# Mutating a minibinder against a peptidase A2 domain-containing protein

The target was a peptidase A2 domain-containing protein from an Acidobacteriota bacterium, possibly a single domain of it.

Target sequence: MKSFLAAGDMAYSLTFDRLIGYDNGRSGIEVDVELRLSDAQVGFKAKIDTGASFCIFSREYGERLGIKIEDGFLKSFLTPTGSFQAYGHWVTLVVDILEFDSQVFFSREEGFFPNVLGRQGWLDRIQLAIVDHKGSLFVSGVDDA

Starting sequence of the 76-residue minibinder: RDFDIDELYAEASRKRTFRDILDVILERIENFDPTPEQRAQIRQYFLNAYRFFKEKYGIVDPDDQDDAKRIEEALQ

The two are predicted to dock like this:
């Protein structure tokens, strides 16, 4: 059904282009992410985190794209238990078929880092609905203007 | 009136085109007086964005190329 909001009397409705399934039995909502730079690409799972200001991924994935991590924009991030540093780099970020040219961060330290899709560079580029009891994400890219 | 480099980065990082990133950087440099350390940081940020967009899209707008040169000169 085409949903043009008329004046006055409808509840809110939203229309989406994509439906992404996730395993709602896990402790976080994880989706497949692909990063692209030049002819390189790398794929991994990342957790959606509306409380995170940025997209932050393990150093390993930046290195697999051929990135010299320390050539990026260095930023410190505070956590309840401490702090960590990461470097910002522009890449093509892909979730499902939606592509975004975004600055993402790669952790400075080697080893495991929980991969996070946050606000700048991802959530600020989409309309999102979560129906968690069905394990469903509804997603559309949003126009800049 | 003081230069807020974090505000520059936040605004520029929300843009989707190189042209819009350039516009943010040019406005902030021209209206504020960054320190030498801030100039070096902005230069690194700019070059990272420039290399990505140039490699992916090429040079499709001569005005973007001219403005990129203006930013390089202003940040030296």
């Amino acid at each position: 059904m085409k949903s043009f909001l008329a004046a006055g009397d409808m509840a809110y409705s939203l229309t989406f282009d994509r439906l992404i399934g996730y395993d709602n039995g896990r402790s976080g909502i994880e989706v497949d992410v692909e990063l692209r730079l030049s002819d390189a690409q790398v794929g991994f799972k990342a957790k959606i985190d509306t409380g995170a200001s940025f997209c932050i991924f393990s150093r390993e994935y930046g290195e697999r794209l051929g990135i010299k991590i320390e050539d990026g924009f260095l930023k410190s991030f505070l956590t309840p238990t401490g702090s960590f540093q990461a470097y910002g780099h522009w890449v093509t970020l892909v979730v499902d078929i939606l592509e975004f040219d975004s600055q993402v961060f790669f952790s400075r330290e080697e080893g495991f880092f929980p991969n996070v899709l946050g606000r700048q560079g991802w959530l600020d580029r989409i309309q999102l609905a979560i129906v968690d009891h069905k394990g469903s994400l509804f997603v559309s890219g949003v126009d800049d203007a | 009136r003081d230069f807020d480099i974090d505000e520059l980065y936040a605004e520029a990082s929300r843009k989707r085109t190189f042209r819009d990133i350039l516009d943010v950087i040019l406005e902030r440099i021209e209206n504020f007086d960054p320190t030498p350390e801030q100039r070096a940081q902005i230069r690194q940020y700019f070059l990272n964005a420039y290399r990505f967009f140039k490699e992916k899209y090429g040079i499709v707008d001569p005005d973007d190329q001219d403005d990129a040169k203006r930013i390089e000169e202003a940040l030296q």

The site centered on target strand residues, including L37, F73, W90, T92, D101 and Q103, which mostly faced the binder's helix 3. The binder's helix 1 and the loop after it reached toward the target's Q120, R125 and acidic tail. All structures and binding effects described here were predicted by computer, not measured in a laboratory.

Each candidate was made from the parent sequence, meaning the best design up to that point, and compared with it. Mutations always refer to the binder.

## Helix 3 over the target's strands

The first candidate combined R14K and F52I. R14, in helix 1, only grazed the target's Q120, D124 and R125, while F52, in helix 3, lay against its L37, W90, V91 and D101. The pair was far inferior by the score, and no reliable complex was predicted. Branched isoleucine may have covered that patch poorly compared with a flat ring, although either mutation could have been responsible.

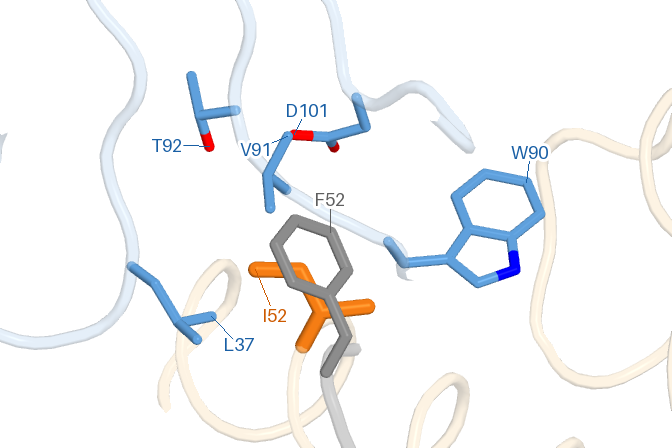
F52I near target L37, W90, V91, T92 and D101, with the old side chain in gray, the new one in orange and target residues in blue. The close-ups each come from a single predicted structure, whose polar contacts are dashed; the text follows the consensus of the predictions, so the two can differ.

S13Y and Y57F came next. S13, in helix 1, brushed the target's W90, Q103, Q120 and R125, and Y57, in helix 3, both packed against and hydrogen-bonded to target D101. By the score, this candidate was much inferior. Y13 rested on target Q120, but F57 hardly reached target D101. Losing the hydroxyl that bonded to the carboxylate was a plausible cause, as was the added bulk at position 13.

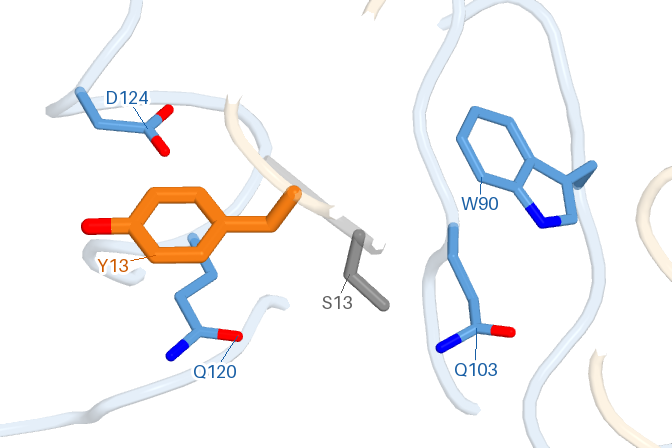
S13Y beside target W90, Q103, Q120 and D124.

Another candidate paired S13N, at the same lightly touching serine, with F52Y, which added a hydroxyl to the ring on the target's L37 and W90 patch. It scored about level with the parent sequence and was not kept. N13 hydrogen-bonded to target Q120 and, through its backbone, to target R125. Y52 preserved the packing and added hydrogen bonds to target T92 and D101. Such bonds replace others made with water, which may explain why they brought no net gain.

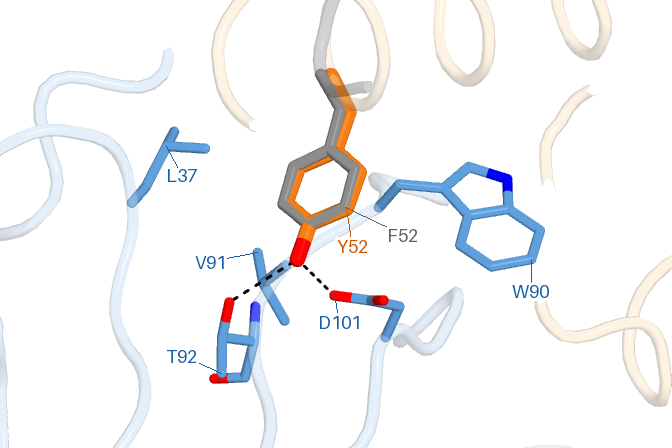
F52Y among target L37, W90, V91, T92 and D101.

A10E, A49R and Y57A were then made together. A10, in helix 1, skimmed target Q120, A49, in helix 3, sat against target W90, and Y57 bonded to target D101. The score placed the result far below the parent sequence, with no dependable binding arrangement. Arginine may not have fitted where a methyl group had met the indole, and alanine could not replace the tyrosine's hydrogen bond. The three effects could not be separated.

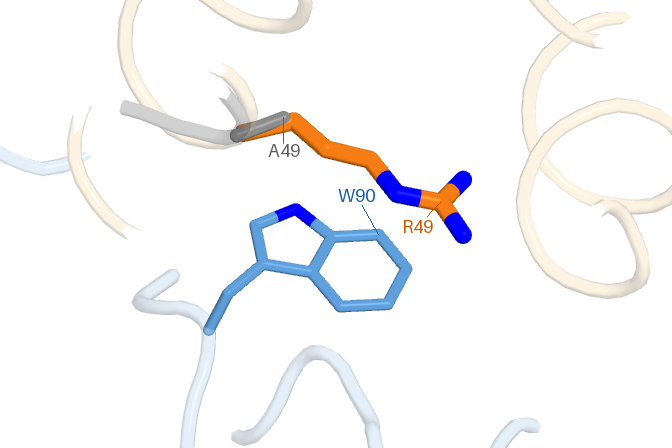
A49R next to target W90.

R14Q with F52L again changed the arginine near target D124 and the ring on target W90. This combination was also greatly inferior by the score and gave no trustworthy complex. Leucine, like isoleucine, is hydrophobic, so greasiness alone seemed insufficient at position 52, though both had been accompanied by a mutation of R14.

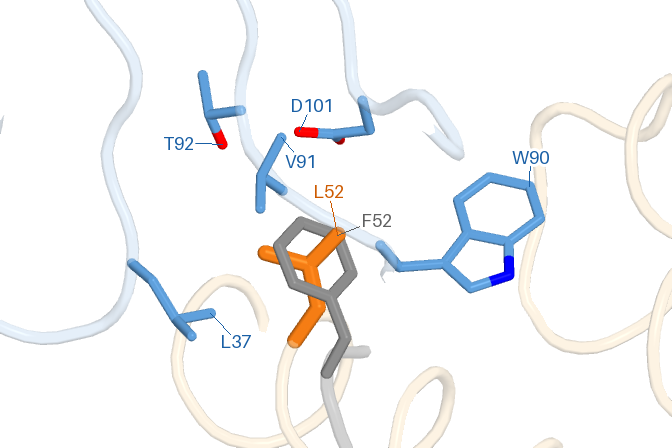
F52L with target L37, W90, V91, T92 and D101.

F52R, on its own, replaced the ring that spanned the target's L37, W90, V91 and D101 with a flexible, positive side chain. It proved far inferior by the score, and the binder could not be placed with confidence. Here position 52 alone was responsible. The nearby target D101 apparently could not compensate for putting a charge on a largely nonpolar patch.

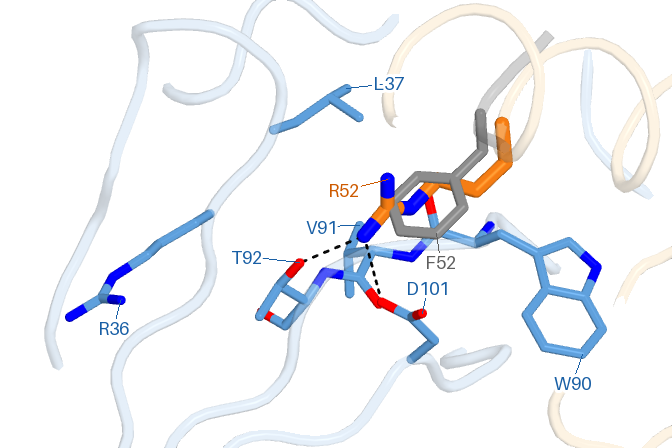
F52R amid target R36, L37, W90, V91, T92 and D101.

The next candidate carried R14Y, E55F and Y57H. R14 had only marginal contacts, whereas E55 and Y57, in helix 3, hydrogen-bonded to target S38 and D101, respectively. It fell far short of the parent sequence by the score, without a credible docked structure. Phenylalanine could not reproduce the glutamate's bond, and histidine has less reach than tyrosine, so the polar end of helix 3 may have lost its hold.

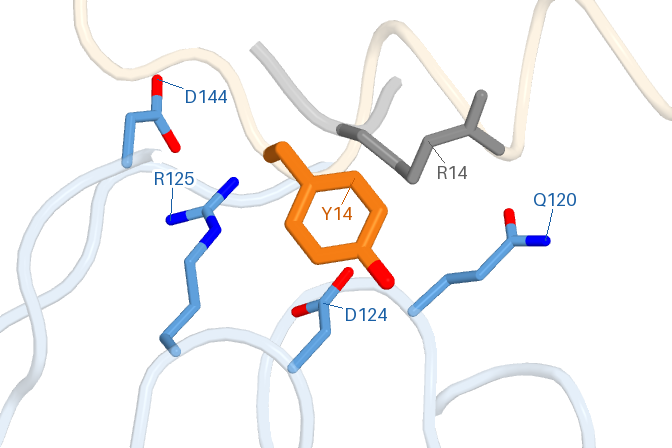
R14Y near target Q120, D124, R125 and D144.

## The surface around target F73

Y9F removed the hydroxyl from a helix 1 ring that leaned on target F73. The score was essentially unchanged, and the starting design remained the parent sequence. F9 made the same contact, suggesting that the hydroxyl contributed little at this position.

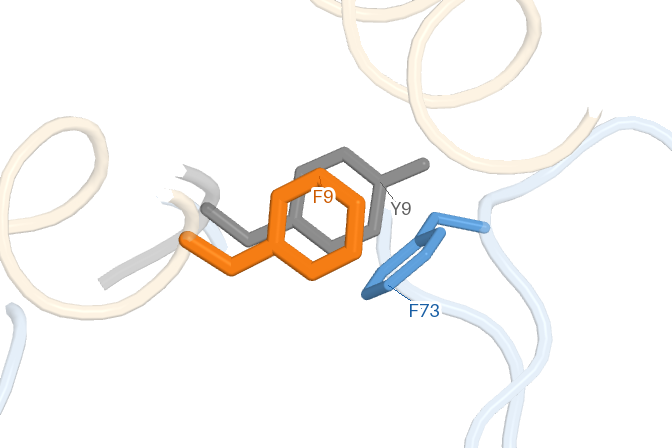
Y9F beside target F73.

N48V altered a helix 3 asparagine that hydrogen-bonded to target H89 and the backbone of target W90. This candidate was superior by the score and became the parent sequence. V48 packed against target G72 and H89, and the binder's R14 gained a backbone hydrogen bond to target R125. Predicted binding thus improved despite the loss of the asparagine's bonds, perhaps because a compact nonpolar group fitted this surface and cost less to remove from water.

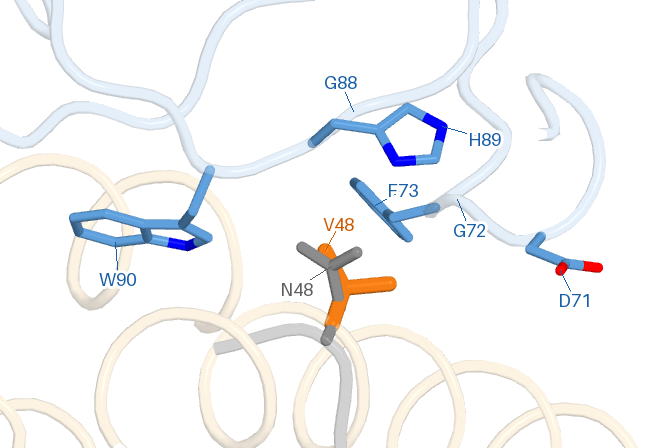
N48V with target D71, G72, F73, G88, H89 and W90.

## The binder's loop and neighboring helices

R16I changed the loop after helix 1. R16 hydrogen-bonded to the backbones of target D124 and V142 and lay against target D144 and R125, despite sharing the latter's charge. The mutation was inferior by the score. I16 made only glancing contact with target R125 and D143, and the backbone bond from the binder's R14 disappeared. Arginine's length and hydrogen-bond donors probably suited the acidic tail well enough to outweigh any repulsion.

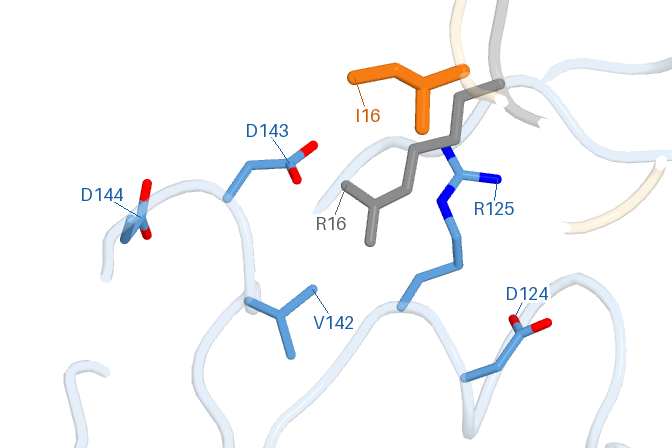
R16I near target D124, R125, V142, D143 and D144.

F52W enlarged the ring covering target L37, W90, V91 and D101. By the score it was comparable to the parent sequence, which stayed in place. W52 contacted the same residues, while several hydrogen bonds shifted elsewhere, mostly around binder positions 13 to 15. Together with the earlier variants, this suggested that position 52 needed an aromatic ring but accepted different sizes.

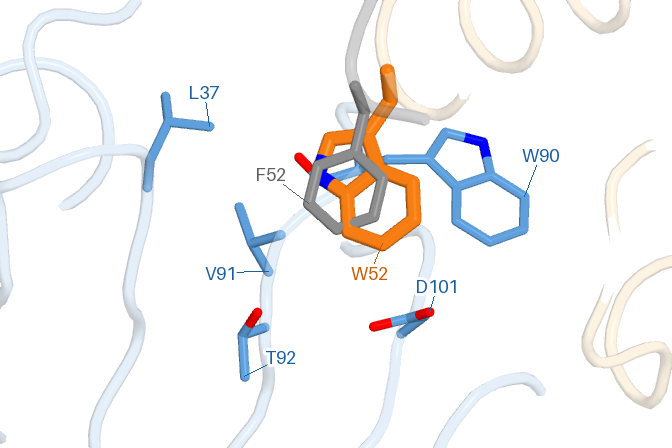
F52W among target L37, W90, V91, T92 and D101.

D6T, Q44H and K56R formed one candidate. D6, in helix 1, made a salt bridge with target K75. In helix 3, Q44 bonded to the backbone of target D71 and touched target G72, while K56 bonded to target T92 and paired with target D101. The score rated this set inferior. T6 had no lasting target contact, whereas H44 bonded to the backbones of target D71 and G72, and R56 kept the lysine's polar partners. The missing salt bridge was a likely cost, though it was not tested alone.

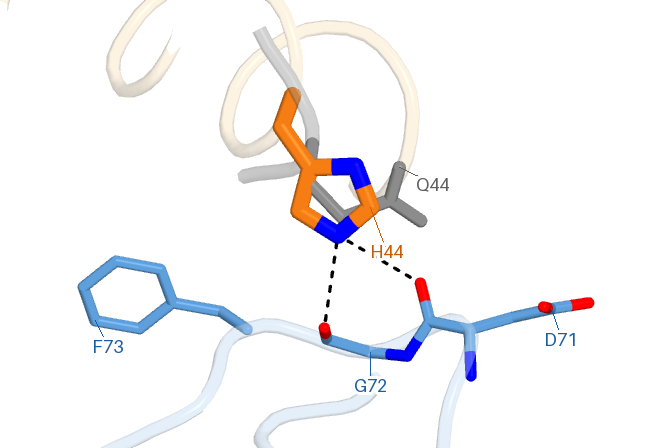
Q44H beside target D71, G72 and F73.

F53I replaced another helix 3 ring that rested on target W90. The candidate was inferior by a wide margin in the score. I53 no longer held contact with the target, and the binder's R14 and K15 lost their backbone bonds to target R125. The shorter side chain probably could not reach the indole, with consequences extending to the loop.

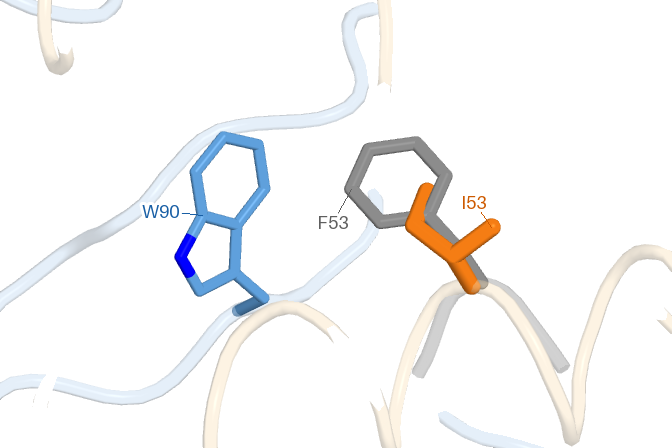
F53I next to target W90.

R14S was combined with I21L. In the parent sequence, R14 lay on target Q120 and made a backbone bond to target R125, and I21, in helix 2, touched target W90. The score hardly moved, and neither mutation was retained. S14 only grazed the target and L21 lost steady contact, while the binder's S13 gained a backbone bond to target R125. Neither original side chain appeared essential, which made position 52 the likelier culprit in the R14K and R14Q candidates.

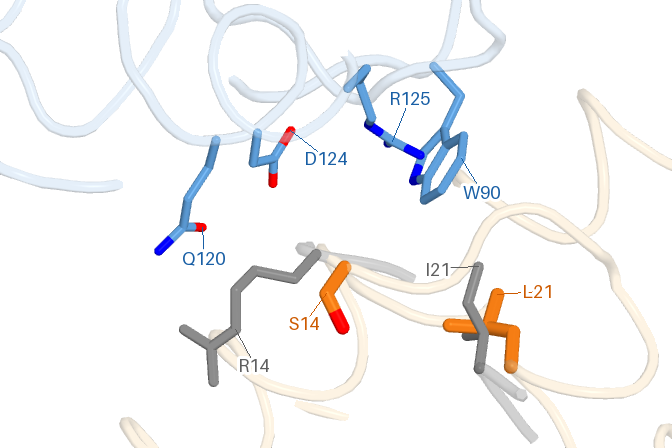
R14S and I21L with target W90, Q120, D124 and R125.

## The aromatic face at target W90 and Q103

A further candidate brought together I5P, F53Y and E72M. The binder's I5, in helix 1, and E72, in helix 4, had no persistent target contacts, while F53 lay on target W90. Superior by the score, it became the parent sequence with all three mutations. Y53 stayed on target W90, and P5 and M72 remained off the interface. Elsewhere, the binder's R14, Q44 and V48 gained packing on target D124, F73 and W90, respectively, as some contact with target R125 was lost. The binder may have settled differently, but the contacts did not reveal which mutation helped.

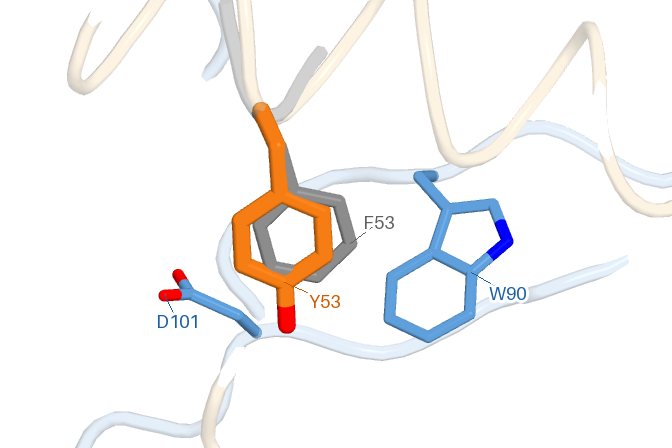
F53Y near target W90 and D101.

Y45V and Y53H both shrank helix 3 side chains, the first lying across target F73 and Q103 and the second on target W90. The outcome was far inferior by the score. V45 still touched target F73 but not Q103, H53 remained on target W90, and the binder's Q44 lost its contacts with target G72. Smaller, or in histidine's case more polar, side chains may have covered this face too thinly, despite new contacts from helix 1.

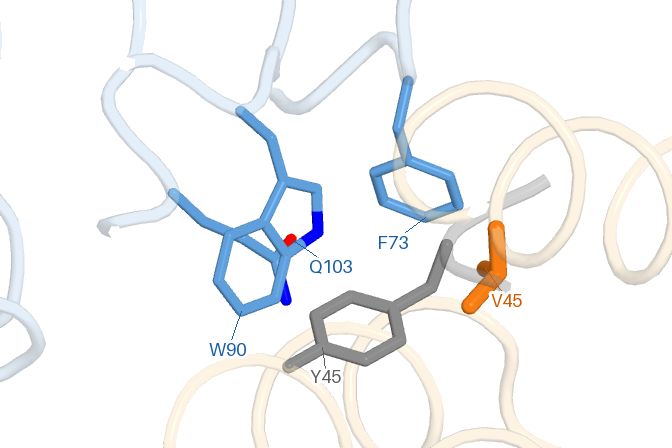
Y45V with target F73, W90 and Q103.

S13N was tried again, now with Y45F. In this parent sequence, S13 touched target Q120 and hydrogen-bonded to target D124 and the backbone of target G121, while Y45 spanned target F73 and Q103. The score judged the pair superior, and both were kept. N13 hydrogen-bonded to target Q103 and Q120 and, through its backbone, to target R125, while F45 preserved the tyrosine's packing. Asparagine's amide may have bridged the two glutamines well. However, S13N had brought no gain alongside F52Y, so Y45F or the intervening mutations could have mattered too.

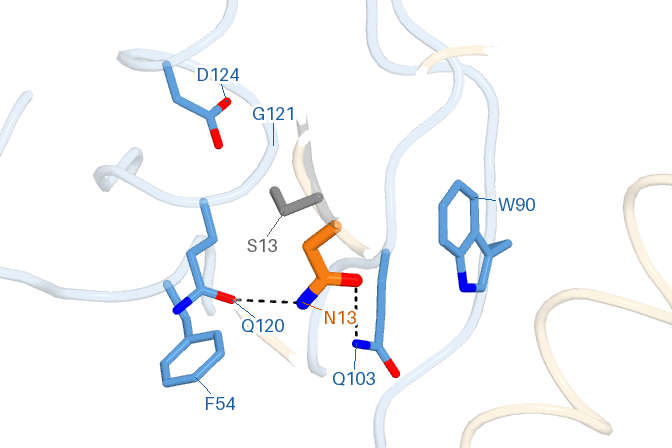
S13N among target F54, W90, Q103, Q120, G121 and D124.

## What the target wants from a binder

The best design carried I5P, S13N, Y45F, N48V, F53Y and E72M. It was far superior to the starting design by the score, and its interface was predicted with confidence.

Final sequence: RDFDPDELYAEANRKRTFRDILDVILERIENFDPTPEQRAQIRQFFLVAYRFYKEKYGIVDPDDQDDAKRIMEALQ

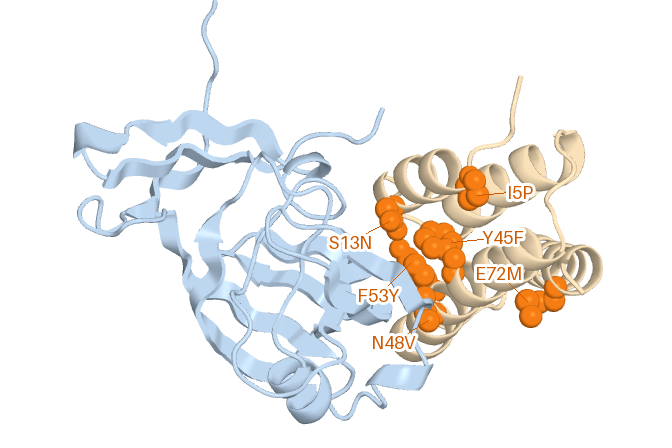
The final complex, with the target in pale blue, the binder in pale orange and side chains that differ from the start as orange spheres.

The predictions favored an aromatic face on helix 3: phenylalanine, tyrosine or tryptophan at position 52 over target L37 and W90, and phenylalanine or tyrosine at 53 against target W90. Either of those two rings served at positions 9 and 45, beside target F73. Valine was preferred to asparagine at 48, and alanine at 49 appeared worth keeping small.

Around that core, the predictions favored R16 toward the target's acidic tail. With less certainty, because these positions changed only in combinations, they supported N13 between target Q103 and Q120, D6 opposite target K75, E55 by target S38, and K56 and Y57 at target D101. They argued against non-aromatic residues at 52 or 53, shrinking the ring at 45, and removing the polar groups that reached target D101 and the tail.